# Side-chain choices for a minibinder against 5-hydroxyisourate hydrolase

The target is 5-hydroxyisourate hydrolase from Glomeromycetes.

Target sequence: MSTSRGPITCHVLDSSRGMPGKNIQVRLELREYSDNFDEQTETWKVVGQTYTNDDGRCPNLVSSDYKITLNNNSNANAIFRITFYTSKYFNELGQKSFYPYVQVIFEITDPNQHYHVPLLISPFSYTTYRGS

Starting binder sequence: SREEAGEALRLMKLLFELLAEEKNQERKNLVRDIAHSFYEEWKASEFWGLIEPAAKQFIKNVDKYVAGKLSKEEFKAWIDEMMAR

Co-folded model of the target and the binder:
Amino acid sequence: MSTSRGPITCHVLDSSRGMPGKNIQVRLELREYSDNFDEQTETWKVVGQTYTNDDGRCPNLVSSDYKITLNNNSNANAIFRITFYTSKYFNELGQKSFYPYVQVIFEITDPNQHYHVPLLISPFSYTTYRGS
Amino acid sequence: SREEAGEALRLMKLLFELLAEEKNQERKNLVRDIAHSFYEEWKASEFWGLIEPAAKQFIKNVDKYVAGKLSKEEFKAWIDEMMAR
């Protein structure tokens, strides 16, 4: 039986230690649409926030019944931002991270798919991609 | 240095797990490329001599798996044996 998971998930791995990145705060935000194109500052709505589990995963970053909504009025895709608060994680291991946090911004064109964002971290680098 | 070698071996296992989760060929190719990037880092490291046989076999298995010439079960069995040593 498929377990309940939201349409947007992530997985943090500590590539410097070969370990899951556990207990890392993760925030998911949706970019708010604006018709104004001059000098406007982007605004973001928090739609999920949690901590990575012992496997470094967030299966419920948003609830399993969360619906990704595209902007019907402008035919615009949905733009999300995940913020990974990685500095505290490394500090607790006695290491300094070059990054105060890591942000991954991505665009969703099909609201019916599942979107997974793995993030490999070390004190001085990160790598991300769209996973399955 | 022995600690660093252990960290690299654990990362091989994690990279296999990432690779095994991917069903799309394009994403498999991407994880293969990530694995190759780490392999080059390991080759340049002072601990290379501690992991060289394992790292060489690992990257060969990554390439074989992505090419469809090694099954997921065979690769996992090799990972399990490598980690048990």

All structures and binding outcomes described here are computed predictions, not measurements.

1. With the starting binder as the reference, what does L18I do? Predicted affinity falls sharply. L18, in helix 1, rests against the target's strand residues L13 and L120, whereas I18 reaches only L13 and the binder shifts. Both side chains are hydrophobic, so the likely difficulty is shape: isoleucine branches right next to the backbone.

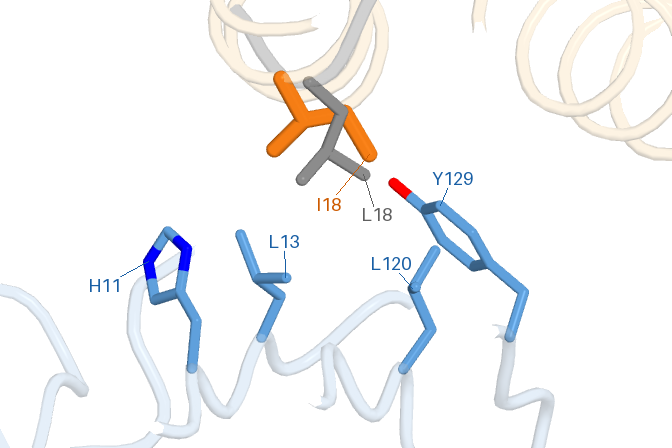
L18I is shown with the old side chain in gray, the new one in orange, and target residues H11, L13, L120 and Y129 in blue. The close-ups each come from a single predicted structure, whose polar contacts are dashed; a bond that most other predictions lack is treated as absent in the text.

2. How does F38D fare in helix 2? Computed binding goes down steeply. F38 lies against target S15, while aspartate finds no lasting partner. Binder E22 gains a hydrogen bond to target Y129, but this apparently cannot make up for trading a broad nonpolar ring for a small charged group.

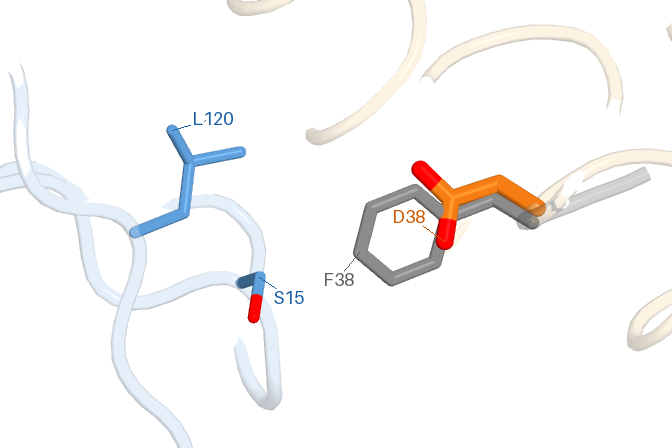
F38D is shown with target S15 and L120.

3. What follows from R10S in helix 1? The edit is computed to be strongly unfavorable. R10 hydrogen-bonds to the backbone of target R17 and lies along G18 and M19. With serine, the binder cannot be placed reliably. Serine is probably too short to supply those interactions.

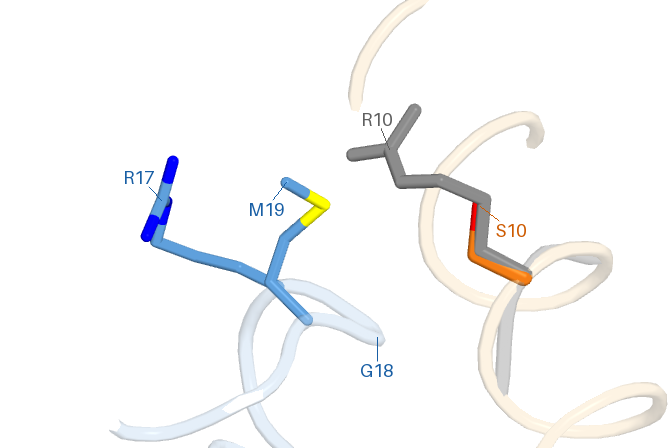
R10S is laid onto the reference's pose, beside target R17, G18 and M19.

4. What happens with L18F? Predicted affinity drops a long way. Leucine fits against target L13 and L120, but the phenylalanine candidate has no dependable bound arrangement. A rigid ring may be too bulky for this spot.

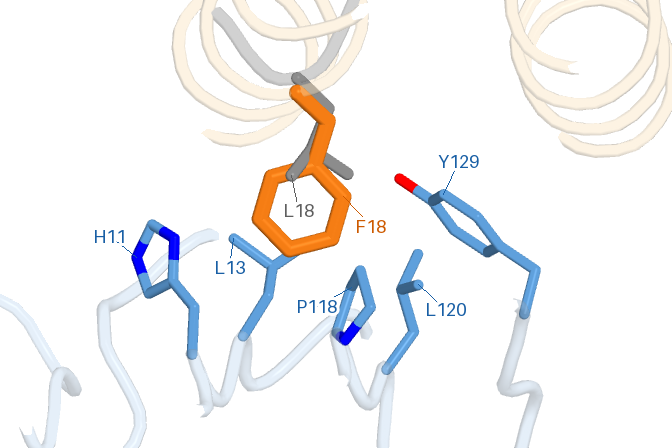
L18F is shown among target H11, L13, P118, L120 and Y129.

5. How does L30A, in helix 2, compare with the reference? Computed binding goes up. Alanine touches target Y129 as leucine did, and binder E22 now packs against and hydrogen-bonds to that tyrosine. The smaller side chain may give them room to meet. This seems to outweigh binder R27 losing its bond to the backbone of target R130, and binder K23 approaching the like-charged target R5. This candidate becomes the reference.

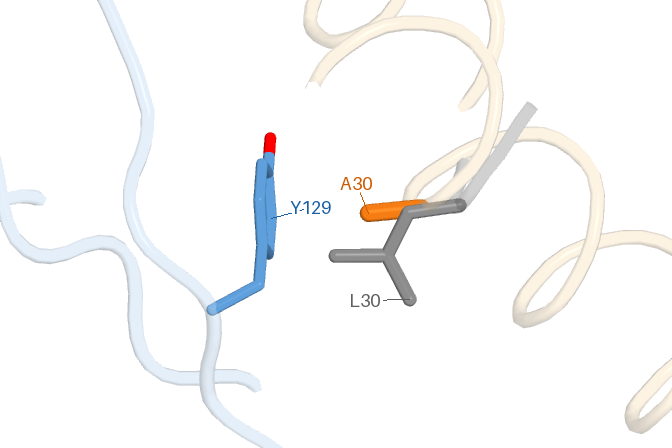
L30A is shown beside target Y129.

6. What is the effect of N24T, in the loop between helices 1 and 2? Predicted affinity rises. Neither side chain holds a steady contact with the target, but binder R27 gains packing and a hydrogen bond with target S132. The benefit is presumably indirect, perhaps through the loop's shape. N24T joins L30A in the reference.

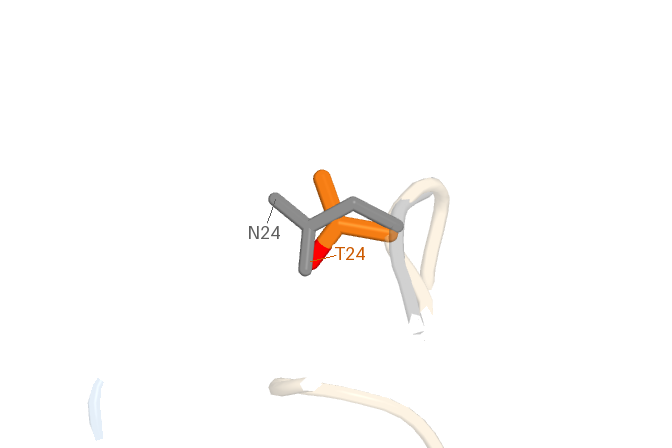
N24T is shown with no target residue near enough to draw.

7. What does E22G do in the same loop? It is computed to be highly unfavorable. E22 hydrogen-bonds to target Y129 and to the side chain and backbone of S132, and it packs against Y129 and G131. Glycine keeps none of this, and the binder sits differently, suggesting that glutamate anchors the target's C-terminal tail.

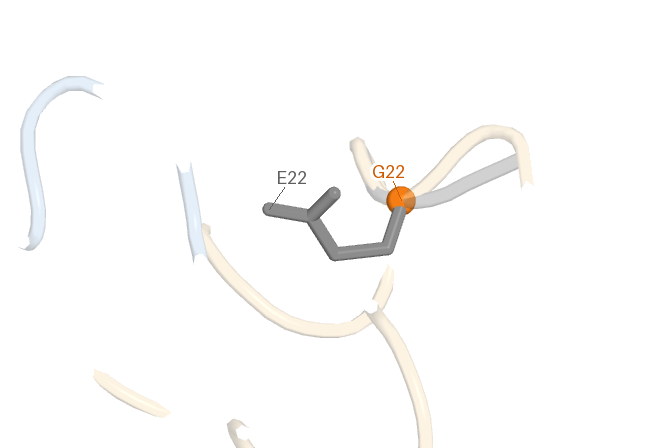
E22G is shown with the old binder laid onto the new pose and no target residue within drawing range.

8. Where does E21Y, in helix 1, leave the design? Computed binding goes down markedly. E21 forms a salt bridge with target R57, whereas the uncharged tyrosine leans on target S132, which loses its hydrogen bond to binder R27. The missing charge pair is a likely cause.

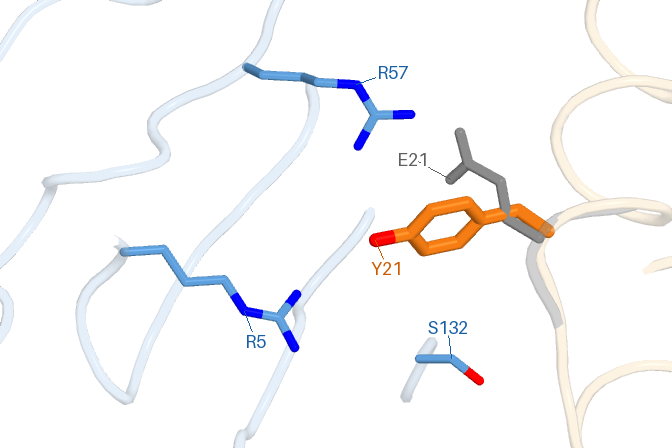
E21Y is shown with target R5, R57 and S132.

9. How does the binder respond to R10Y? Its predicted affinity falls far below the reference's. Tyrosine still meets target G18, but gives up arginine's contact with M19 and its bond to the R17 backbone. Taken with R10S, this suggests that the site needs a long, flexible hydrogen-bond donor, for which bulk is no substitute.

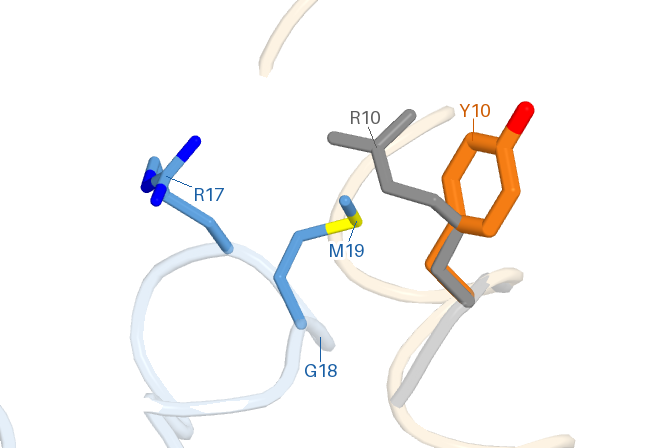
R10Y is shown beside target R17, G18 and M19.

10. What comes of E7A in helix 1? The edit is computed to be favorable. Alanine packs against target R17, as glutamate did without forming a salt bridge, while binder L18 loses touch with target L120. These contacts do not explain the gain, though alanine's small size and preference for helices may contribute. The reference now carries E7A+N24T+L30A.

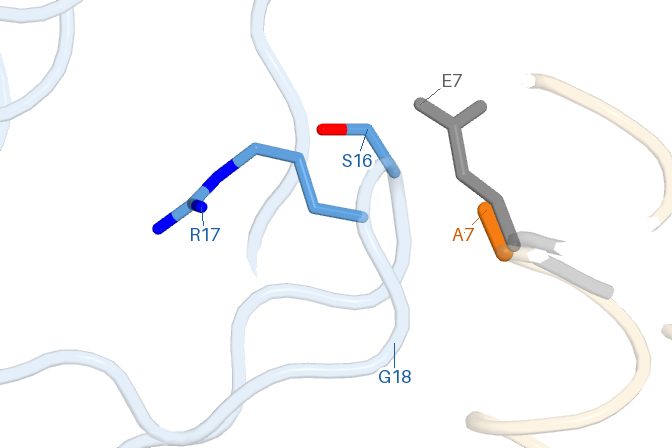
E7A is shown with target S16, R17 and G18.

11. What about A7L at that same position? Computed binding goes down. Leucine also rests on target R17, while target L120 regains binder L18 and loses binder F38, which touches it in the reference. Since alanine outranks both glutamate and leucine, a small side chain appears to suit this position.

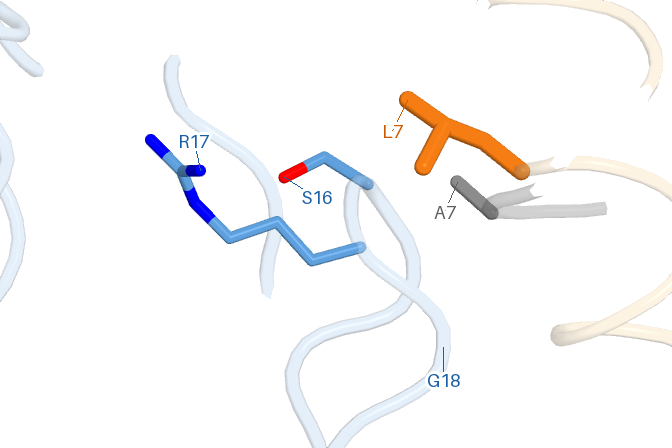
A7L is shown next to target S16, R17 and G18.

12. How does L18Q fare? Predicted affinity stays about level. Glutamine preserves leucine's contact with target L13 and adds hydrogen bonds to H11 and Y129. Those bonds may only repay the cost of taking a polar amide out of water. The reference keeps L18.

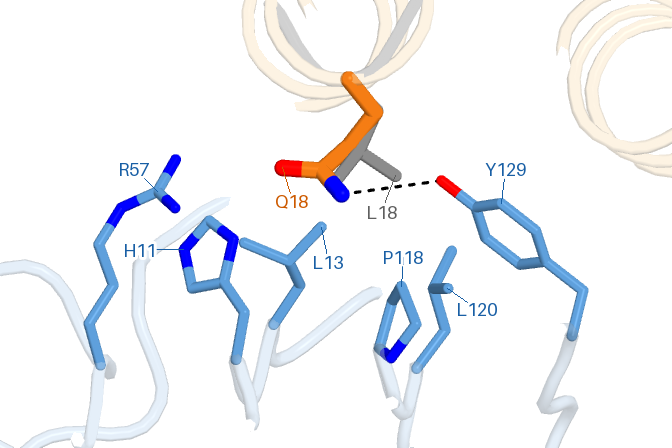
L18Q is shown among target H11, L13, R57, P118, L120 and Y129.

13. What does L18M bring? Computed binding is essentially unchanged, so the edit is not kept. Where leucine touches target L13, methionine also reaches L120 and Y129. Like glutamine, it is flexible and unbranched near the backbone, which may be why both are tolerated where isoleucine and phenylalanine are not.

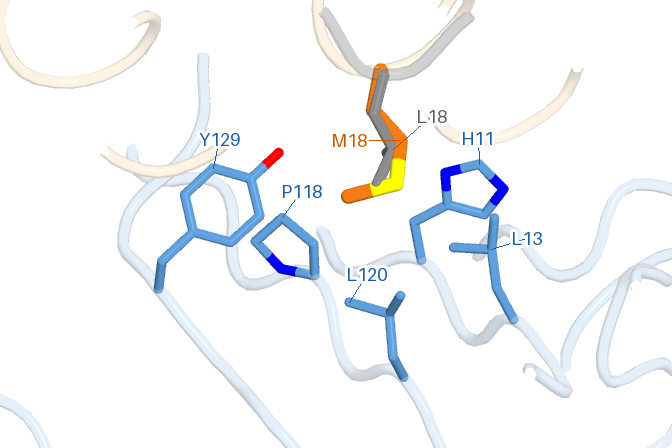
L18M is shown among target H11, L13, P118, L120 and Y129.

14. What is the result of E46S? The edit is computed to be roughly neutral. This binder loop position has no persistent contact with the target as either glutamate or serine, so its charge probably matters little to the interface. E46 stays.

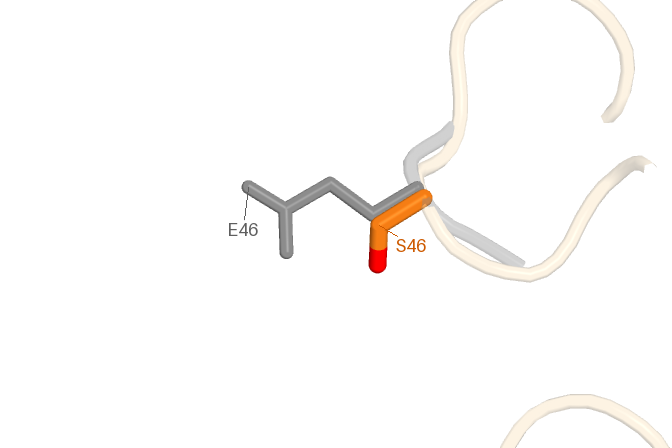
E46S is shown with no target residue close enough to include.

15. How does a candidate with E22R compare? Predicted affinity falls steeply. Arginine replaces glutamate's bonds to target Y129 and S132 with a bond to the G131 backbone. Binder K23 lets go of target S132, and binder R27 exchanges its bond to that serine's side chain for bonds to the R130 and S132 backbone. As with E22G, the inference is that the tail needs glutamate's hydrogen-bond acceptors, which arginine, a donor, cannot replace.

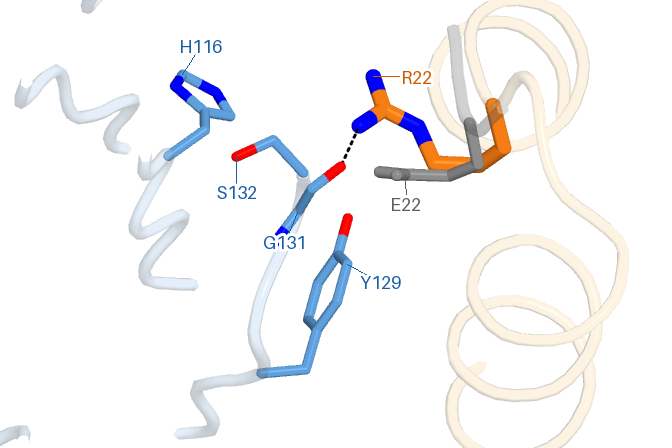
E22R is shown with target H116, Y129, G131 and S132.

16. What happens with K23L, next along the loop? Computed binding holds about steady. Leucine removes the positive charge near target R5 and retains both the packing on target S132 and the bond to it from the binder's backbone. Any repulsion therefore seems mild, and K23 remains in the reference.

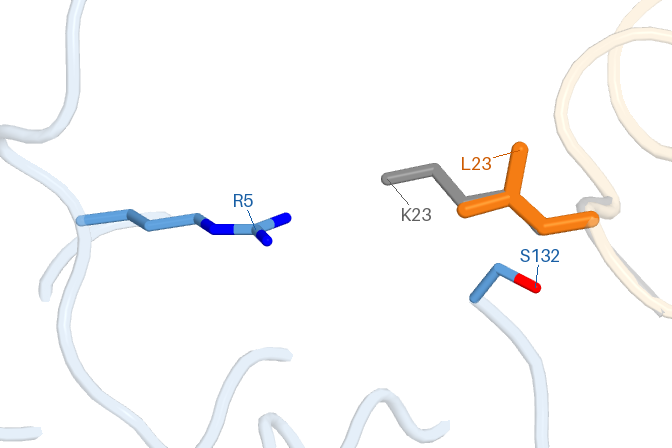
K23L is shown with target R5 and S132.

17. What does R27A do in helix 2? Predicted affinity hardly moves, and the reference stands. R27 lies along target R130, G131 and S132 and hydrogen-bonds to S132, while alanine touches only G131. Binder T24 takes over from K23 in packing against S132. That adjustment, along with relief from the like charge of R130, may balance the losses.

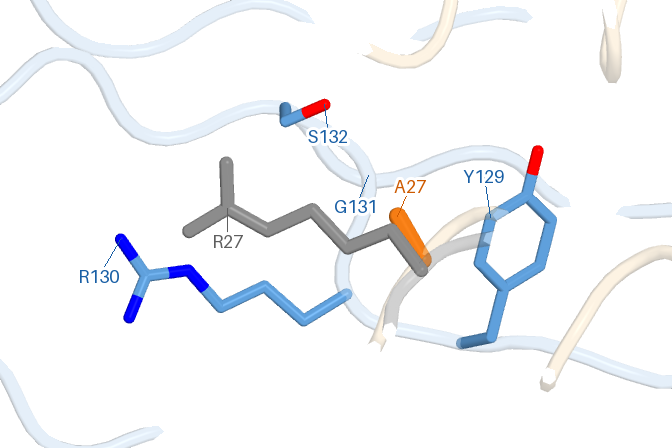
R27A is shown with target Y129, R130, G131 and S132.

The best candidate in the series carries E7A+N24T+L30A. Its predicted affinity is far above the starting binder's, and its interface is modelled with confidence.

Final binder sequence: SREEAGAALRLMKLLFELLAEEKTQERKNAVRDIAHSFYEEWKASEFWGLIEPAAKQFIKNVDKYVAGKLSKEEFKAWIDEMMAR

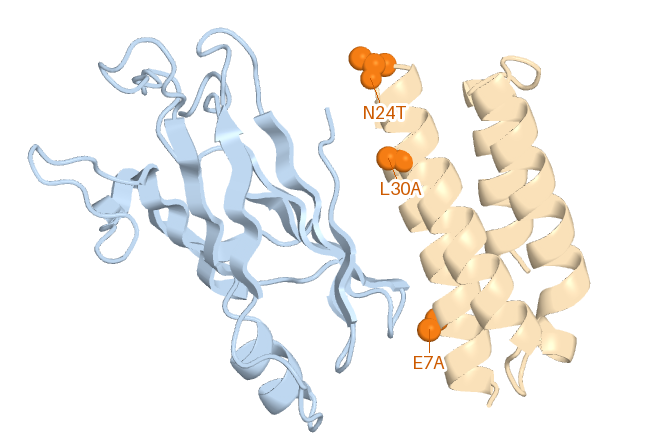
The whole final complex is shown with the target in pale blue, the binder in pale orange, and the side chains changed by E7A+N24T+L30A as orange spheres.

What, then, does this target want from a binder? The predictions favor specific polar anchors: binder R10 reaching the backbone of target R17, binder E21 pairing with target R57, and binder E22 bonding to target Y129 and S132. They also favor the ring of binder F38 against target S15 and L120, and leucine or an adaptable methionine or glutamine at binder position 18, against target L13. Binder L11, L14, V31 and I34 complete the nonpolar face, although no candidate varies them.

Around this core, the predictions prefer alanine at binder positions 7 and 30 and threonine at 24, while positions 23, 27 and 46 tolerate the edits tried. They argue against replacing the polar anchors, putting aspartate at 38, enlarging position 7, or placing isoleucine or phenylalanine at 18. Added contacts alone need not raise predicted affinity, as L18Q and L18M show.